# A nanobody against an actinomycete pyridoxamine 5'-phosphate oxidase domain protein, swap by swap

The starting design is a nanobody that sets all three CDRs against a patch of strands, loops and helices on a pyridoxamine 5'-phosphate oxidase N-terminal domain-containing protein from Actinomycetes. The structures, and each verdict on whether a swap helps, hurts or preserves binding, are computed rather than measured.

Target sequence: MATTSDPNASTGVPAQAASPTGPTARATGTTDDLRPGPDSAATWGEFVGADPDFSGVVGAAFRAHRHHVLATIRKDGAPRVSGTEVDFRGDEMLFGSMPGARKARDLQRDPRFALHAMPGDTSMQPGDVKISGLALEVRDKAELSRLLGPEEEVGEGVHVFRVLLTDAVLTTVEGDELVVRTWRPATGVREIRRQG

Starting design: DVQLVESGGGLVQAGGSLRLSCAASGFTFSNHEMYWGRQAPGKGREWVSGIDKRGELKYYASSVKGRFTISRDNAKNTLYLQMNNLKPEDTALYYCAKDSQFSGGKYYWGQGTQVTVSS

The two are predicted to dock like this:
Amino acid sequence: MATTSDPNASTGVPAQAASPTGPTARATGTTDDLRPGPDSAATWGEFVGADPDFSGVVGAAFRAHRHHVLATIRKDGAPRVSGTEVDFRGDEMLFGSMPGARKARDLQRDPRFALHAMPGDTSMQPGDVKISGLALEVRDKAELSRLLGPEEEVGEGVHVFRVLLTDAVLTTVEGDELVVRTWRPATGVREIRRQG
Amino acid sequence: DVQLVESGGGLVQAGGSLRLSCAASGFTFSNHEMYWGRQAPGKGREWVSGIDKRGELKYYASSVKGRFTISRDNAKNTLYLQMNNLKPEDTALYYCAKDSQFSGGKYYWGQGTQVTVSS
């Protein structure tokens, strides 16, 4: 691809967000077993269900361009940015990573991420969009088949991450005001307006 | 098994047009971005055009922008490339490709269809 070059990569264990306590074999099964509670993080489908209009705007921003900016946490705590594509599959928002990519190692250690949609053209529509959340690696083959479809071939060592949103933010300019709308699972959308 | 079968190539005079088709099977076509590539004699593989899974975003190499149009029909599992104002440098084997960020850089390619543009 002349304009696209981001390699995708492969698998690991989500988060230290939920260290196993004793022999919790169920914690190694699926990402549903590892996700935080519903007031803390939401799947894409749960976001859509909670606020179809706001999620529609957020989704449009991610569909308007192929590549977006992903922020992950390096081993030393410093930020890393990289390009990523986003894939919507039914009620899920997913992204992948090439085997051994540094962003995948970051997420395996610490699943927290931020993702900024590629800014649009000079029209500024629909405004700037970003999300934050947890990217949980999908390792179970049955879960991969459910999320991607039974005919999807996953490359050897490729990482598949399932997005759980902790917030989504839309920033627009409305008249002479900067308007920031933030959605969270527990609170829904909250709006702040600042005079320019 | 993934199958991609290209058709519509042929011999055409410079300035002419051709429409290529790529029939896809063995996967859920509407879940995948699709691409056209080409390989001219004695040259490396060149990416030509891409289209997102909904047909809303279309991408083109600078050498073909304005002359080629990619499209898809998800109901027919078919990818198209309309090639207008063809030039001798467009002579190549054209093939469609399936990509997924989850495939690990492996592309599924068709056998290709030959386009030959005479001056």
């Amino acid at each position: 691809m002349a304009t696209t070059s981001d390699p995708n990569a492969s698998t690991g264990v989500p988060a230290q967000a939920a260290s196993p306590t004793g022999p919790t074999a169920r914690a190694t099964g699926t990402t549903d077993d590892l996700r935080p509670g519903p007031d803390s993080a939401a799947t894409w489908g749960e976001f859509v269900g909670a606020d179809p209009d706001f999620s529609g705007v957020v989704g449009a921003a991610f569909r308007a361009h192929r590549h977006h900016v992903l922020a992950t946490i390096r081993k030393d705590g410093a930020p890393r940015v990289s390009g990523t594509e986003v894939d919507f599959r039914g009620d899920e928002m997913l992204f992948g990573s090439m085997p051994g990519a540094r962003k995948a190692r970051d997420l395996q250690r610490d699943p927290r991420f931020a993702l900024h949609a590629m800014p649009g053209d000079t029209s500024m529509q629909p405004g700037d969009v970003k999300i934050s959340g947890l990217a949980l690696e999908v390792r179970d083959k049955a879960e991969l088949s459910r999320l991607l479809g039974p005919e999807e071939e996953v490359g050897e060592g490729v990482h598949v991450f399932r997005v759980l949103l902790t917030d989504a933010v839309l920033t627009t300019v409305e008249g002479d005001e900067l308007v920031v709308r933030t959605w969270r699972p527990a609170t829904g959308v909250r709006e702040i307006r600042r005079q320019g | 098994d993934v199958q991609l079968v290209e058709s519509g190539g042929g011999l055409v005079q410079a300035g002419g047009s051709l429409r290529l088709s790529c029939a896809a099977s063995g996967f859920t076509f509407s879940n995948h971005e699709m691409y056209w590539g080409r390989q001219a004699p004695g040259k490396g593989r060149e990416w030509v055009s891409g289209i997102d899974k909904r047909g809303e975003l279309k991408y083109y190499a600078s050498s073909v922008k304005g002359r080629f149009t990619i499209s898809r029909d998800n109901a027919k599992n078919t990818l198209y490339l309309q090639m207008n104002n063809l030039k001798p440098e467009d002579t190549a084997l054209y093939y469609c490709a399936k990509d997924s960020q989850f495939s690990g850089g492996k592309y599924y390619w068709g056998q290709g269809t030959q386009v030959t543009v005479s001056s």

Numbering runs sequentially along each chain, with no antibody scheme. In CDR1, T28 and H32 hydrogen-bond to target E151 and E152, while E33 and Y35 meet target R66. In CDR2, K53 pairs with target D87, R54 lies near target R63, and L57 rests on target A64 and H65. CDR3 lays Q101 and F102 across the target's strands, with S100 and Y108 bonding to target E152 and E153.

Each step is made on, and compared with, the best design so far, called the template.

## Step 1: F102M

This CDR3 swap is predicted to be deleterious, and the template stands. The phenylalanine sits among target D87, L94, F95, G96, L148 and V160, its backbone bonded to that of target G155. With methionine the complex cannot be placed reliably, so we can only infer that a flexible chain replaces the ring poorly.

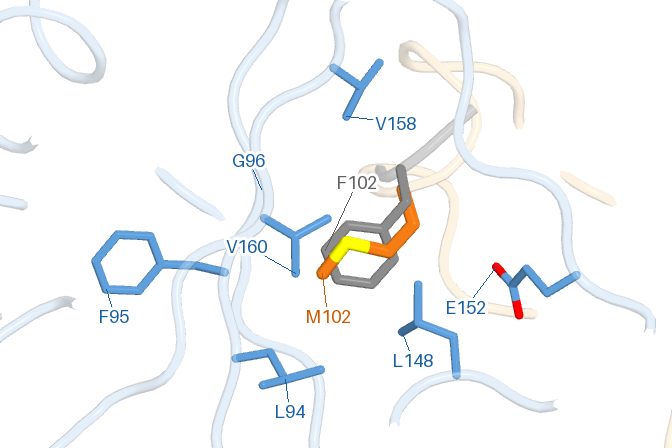
F102M, with the old side chain gray, the new one orange, and target residues including L94, F95, L148 and V160 blue. Dashes in these pictures mark polar contacts in a single prediction; some don't hold up in repeat predictions, and the text doesn't count them.

## Step 2: R54Y

R54Y gives a far better predicted binder and becomes the template. The arginine holds a positive charge near R63, on a target helix, whereas tyrosine packs against that residue. Trading repulsion for packing probably explains the gain, which comes even though binder Y35 stops packing against target R66 and binder Y108 loses its bond to target E153.

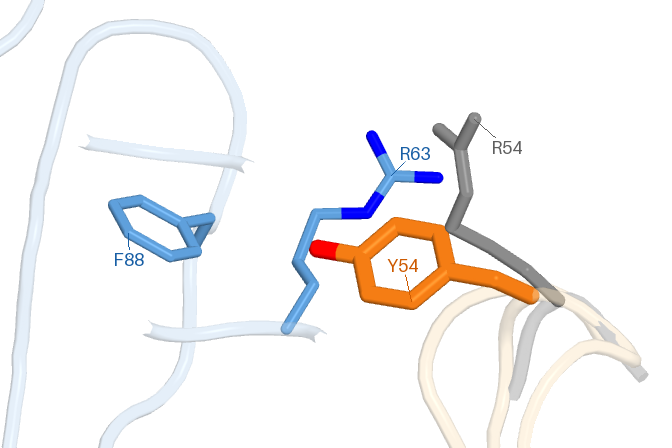
R54Y beside target R63 and F88.

## Step 3: F27M and H32Y

Together these CDR1 swaps are predicted to be beneficial, and both are kept. Position 27 leans on target E151 before and after. H32 only grazes target E152 in the template, but Y32 packs against and hydrogen-bonds to both E151 and E152. Binder F102 also picks up target R89 and E152. Tyrosine's longer reach seems to suit this acidic loop, though neither swap is tested alone.

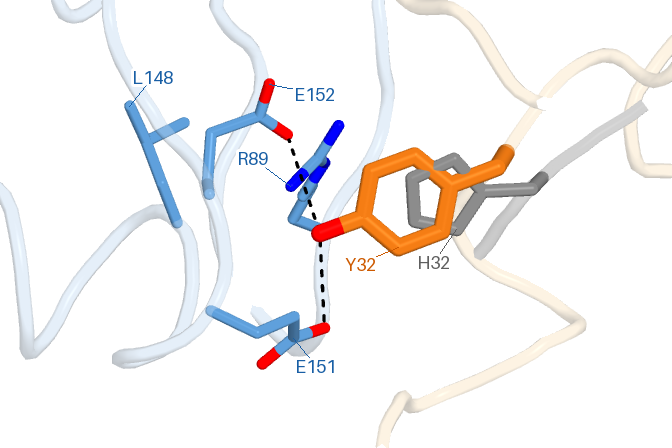
H32Y with target R89, L148, E151 and E152.

## Step 4: F102L

Leucine makes a much poorer predicted binder and is dropped. It keeps the backbone bond to target G155, but of the ring's broad packing only target L148 remains. Binder Q101 also lets go of target F95 and G96, and binder N31 loses a bond to target R89. Hydrophobicity alone appears insufficient here.

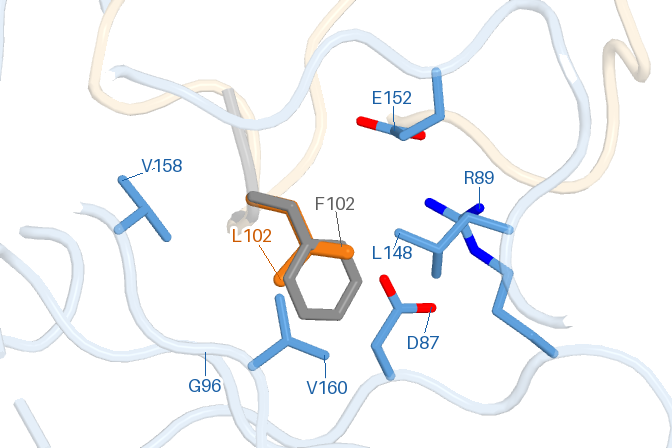
F102L among target D87, R89, L148 and V160.

## Step 5: G26Y

G26Y is predicted to be neutral, so the template keeps glycine. Either residue merely brushes target E151, suggesting that a ring at this edge of CDR1 finds little to hold.

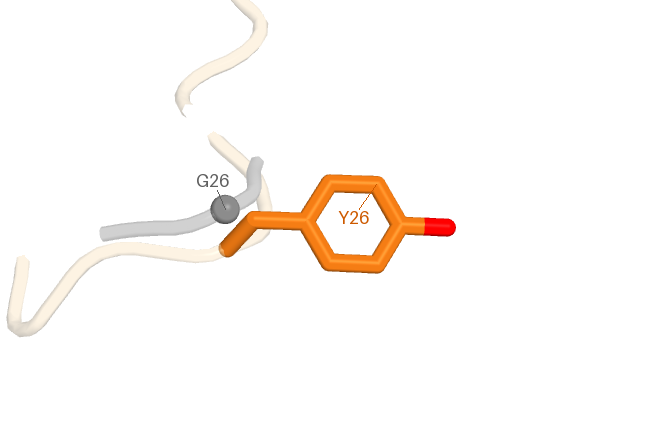
G26Y, with no target residue near enough to draw.

## Step 6: Y54R and L57V

This CDR2 pair is predicted to be deleterious and is set aside. Arginine gives up the packing on target R63, and the shorter valine loses leucine's hold on target A64, H65 and R66. Binder N31 and K53 lose bonds to target R89 and F88, although binder Q101 gains target D87. The result agrees with step 2, but valine's share cannot be separated.

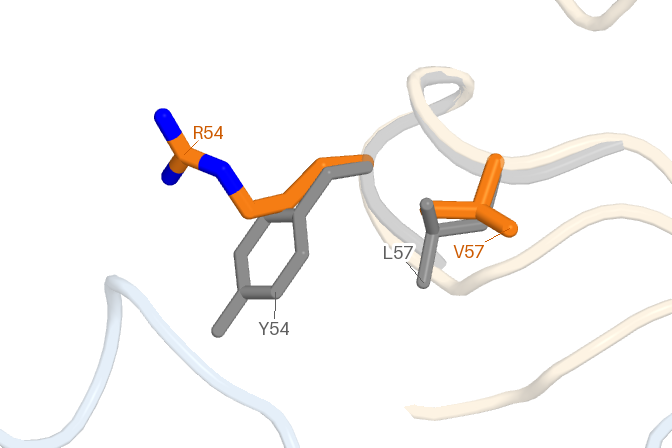
L57V and Y54R, with the old binder laid onto the new pose and no target residue near enough to draw.

## Step 7: K98R and Q101I

The double swap yields a comparable predicted binder, and neither change is kept. R98 bonds to the backbone of target E151, which lysine hardly reaches. I101 loses glutamine's contact with target F95 and its bond to the G96 backbone, lying along target E85, V86 and D87 instead. Binder Y32 and F102 shed some packing, so gains and losses may cancel.

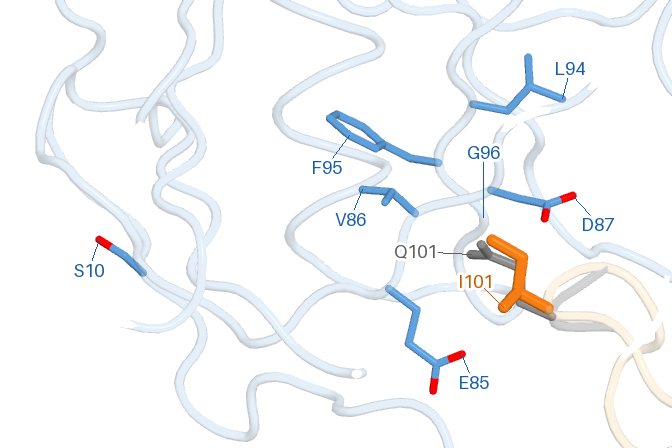
Q101I near target E85, V86, D87, F95 and G96.

## Step 8: F102H

Histidine is predicted to be strongly deleterious, and phenylalanine stays. No dependable pose emerges, so the new contacts are unknown. A smaller, more polar ring is plausibly a poor match for target L94, L148 and V160.

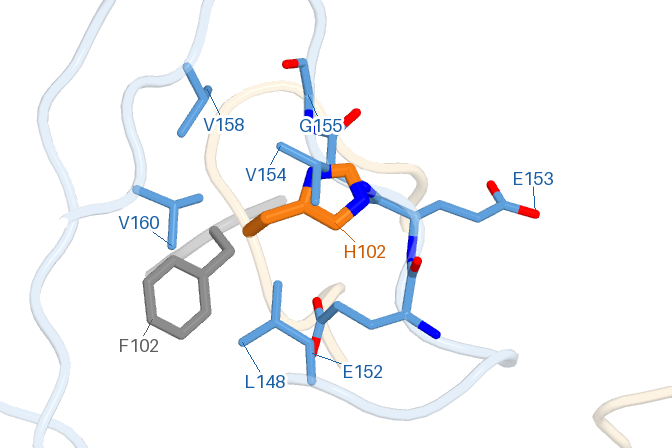
F102H laid onto the earlier design's pose, near target L148, E152, G155 and V160.

## Step 9: K53H

The K53H variant is a poorer predicted binder and goes no further. Lysine forms a salt bridge with target D87 and bonds to the backbone of target F88. Histidine offers only a hydrogen bond to D87. Neither relief from the nearby charge of target R89 nor new bonds from binder Q101 to target E85 and D87 seems to compensate.

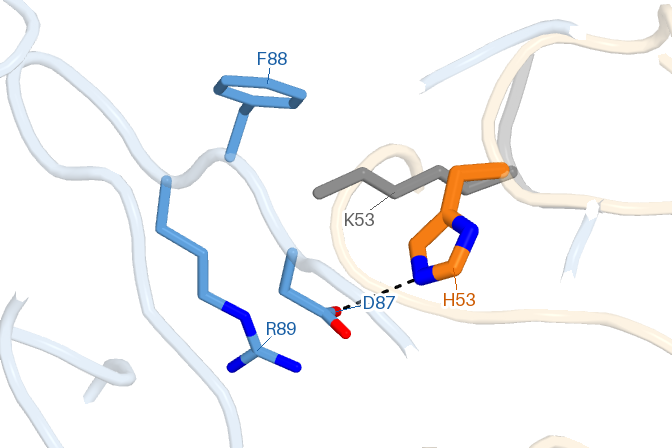
K53H facing target D87, F88 and R89.

## Step 10: Y54E and F102P

These swaps together give a far poorer predicted binder, leaving the template unchanged. They remove both the ring on target R63 and the ring among the target's hydrophobic residues, and the resulting pose is too uncertain to interpret. Proline may also distort CDR3, but the damage cannot be assigned to either swap.

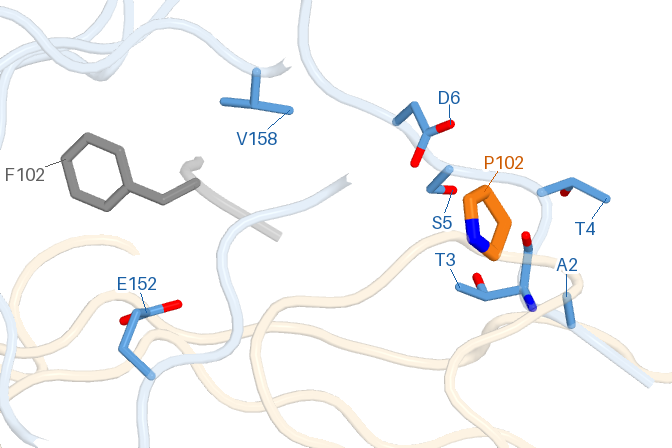
F102P laid onto the earlier design's pose, with target A2 through D6, E152 and V158.

## Step 11: Y59A

Trimming this CDR2 tyrosine to alanine is predicted to be neutral and is not carried forward. The ring only skims target R66 and alanine makes no lasting contact, so there is apparently little to lose.

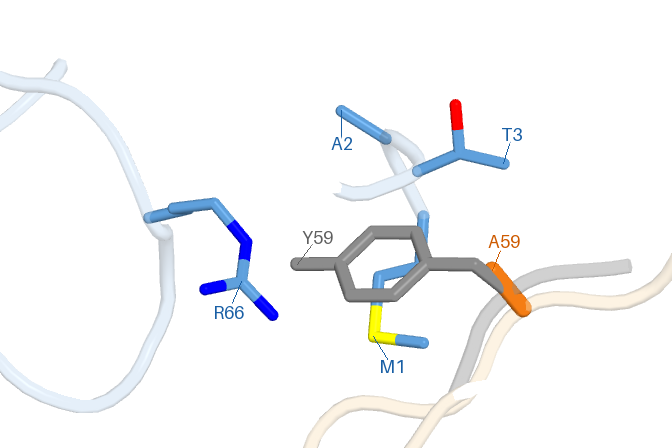
Y59A with target R66, M1, A2 and T3.

## Step 12: K53Y

Tyrosine at 53 is predicted to be deleterious, so lysine remains. The ring packs against and hydrogen-bonds to target D87, and binder Q101 again gains bonds to target E85 and D87. As with histidine, the salt bridge and the bond to target F88 disappear, which points to a need for lysine's charged tip.

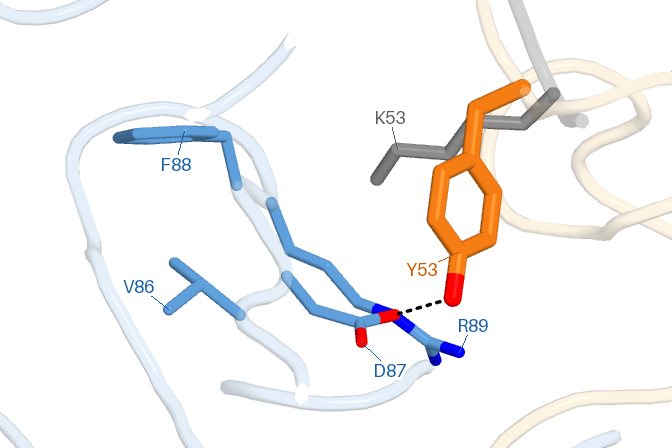
K53Y beside target V86, D87, F88 and R89.

## Step 13: F102Y

F102Y makes a similar predicted binder, and the template retains phenylalanine. Tyrosine preserves most of the packing and the backbone bond to target G155, giving up target L94 and F95 while adding a hydrogen bond to target D87. Set beside methionine, leucine and histidine, this suggests that the site prefers a six-membered aromatic ring.

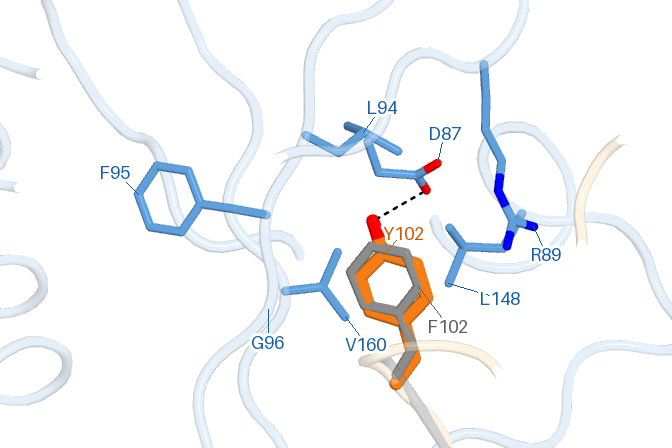
F102Y among target D87, L94, F95, L148 and V160.

## Step 14: Y35I

Y35I is predicted to be beneficial and enters the template. By now this CDR1 tyrosine has only a glancing contact with target R66. Isoleucine makes no persistent contact, and binder F102 slips off target R89. The contacts do not explain the gain.

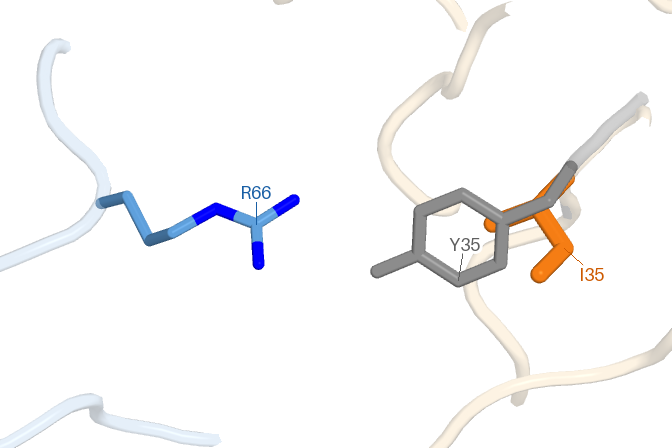
Y35I near target R66.

## Step 15: Y59A

On the template carrying I35, Y59A is again predicted to be neutral and is left out. The faint contact with target R66 goes, and binder F102 regains target R89, with no evident net effect.

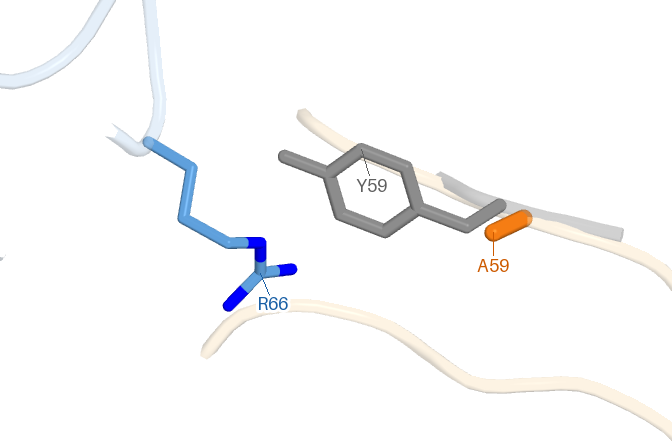
Y59A near target R66.

## Step 16: S100N

Asparagine here produces a poorer predicted binder, so serine stays. Both hydrogen-bond to target E152, but with asparagine, binder F102 no longer packs against that glutamate. The larger side chain may disturb the local fit of CDR3.

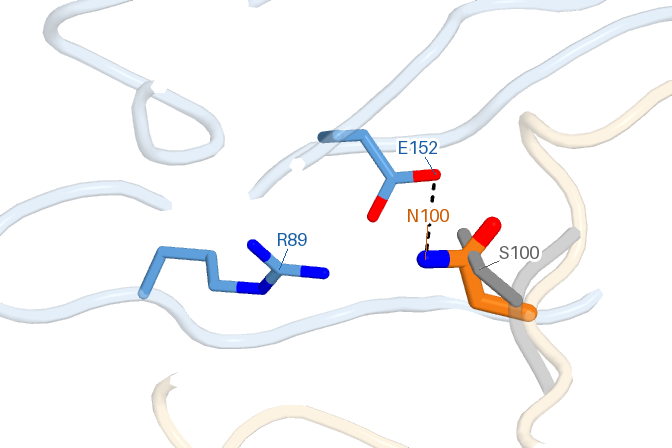
S100N with target R89 and E152.

## Step 17: Q101P

Q101P is predicted to be neutral and is not adopted. Proline keeps contact with target E85 and adds D87, but loses target F95 and the bond to the G96 backbone. Binder Y32 shifts its bond with target E152 to that residue's backbone, and binder K98 gains one to the backbone of target E151. These changes may offset one another.

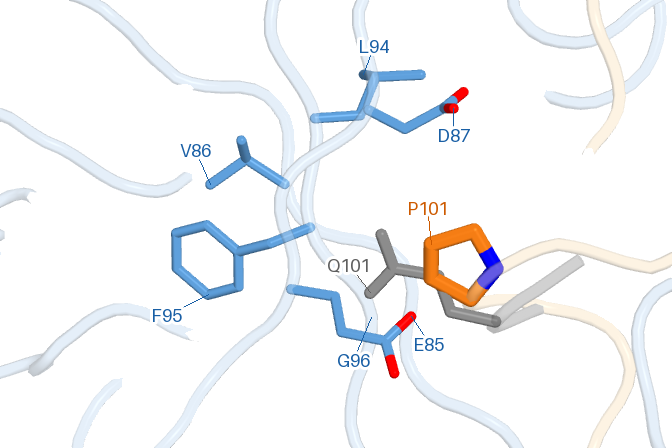
Q101P beside target E85, D87, F95 and G96.

## The final design

The best design of the series carries F27M, H32Y, Y35I and R54Y. It is a far better predicted binder than the start, with a confidently modelled interface.

Final sequence: DVQLVESGGGLVQAGGSLRLSCAASGMTFSNYEMIWGRQAPGKGREWVSGIDKYGELKYYASSVKGRFTISRDNAKNTLYLQMNNLKPEDTALYYCAKDSQFSGGKYYWGQGTQVTVSS

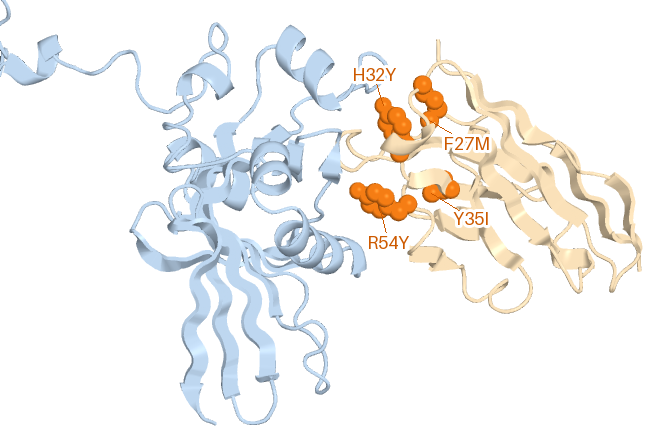
The final complex, with the target pale blue, the binder pale orange, and side chains that differ from the start as orange spheres.

## What this target wants

The predictions favor phenylalanine or tyrosine at binder position 102, against target G96, L148 and V160. They favor lysine at 53, reaching target D87 and the F88 backbone, and tyrosine at 54, packed on target R63. Along the target's acidic E151 and E152, they prefer a small serine at binder position 100 and tyrosine at 32, the latter tested only together with methionine at 27. Isoleucine outranks tyrosine at 35 for reasons that remain unclear.

Binder positions 26, 59 and 101 tolerate the swaps tried. The choices to avoid, on these predictions, are an aliphatic residue or histidine at 102, an uncharged ring at 53, asparagine at 100, and a positive charge at 54 facing target R63.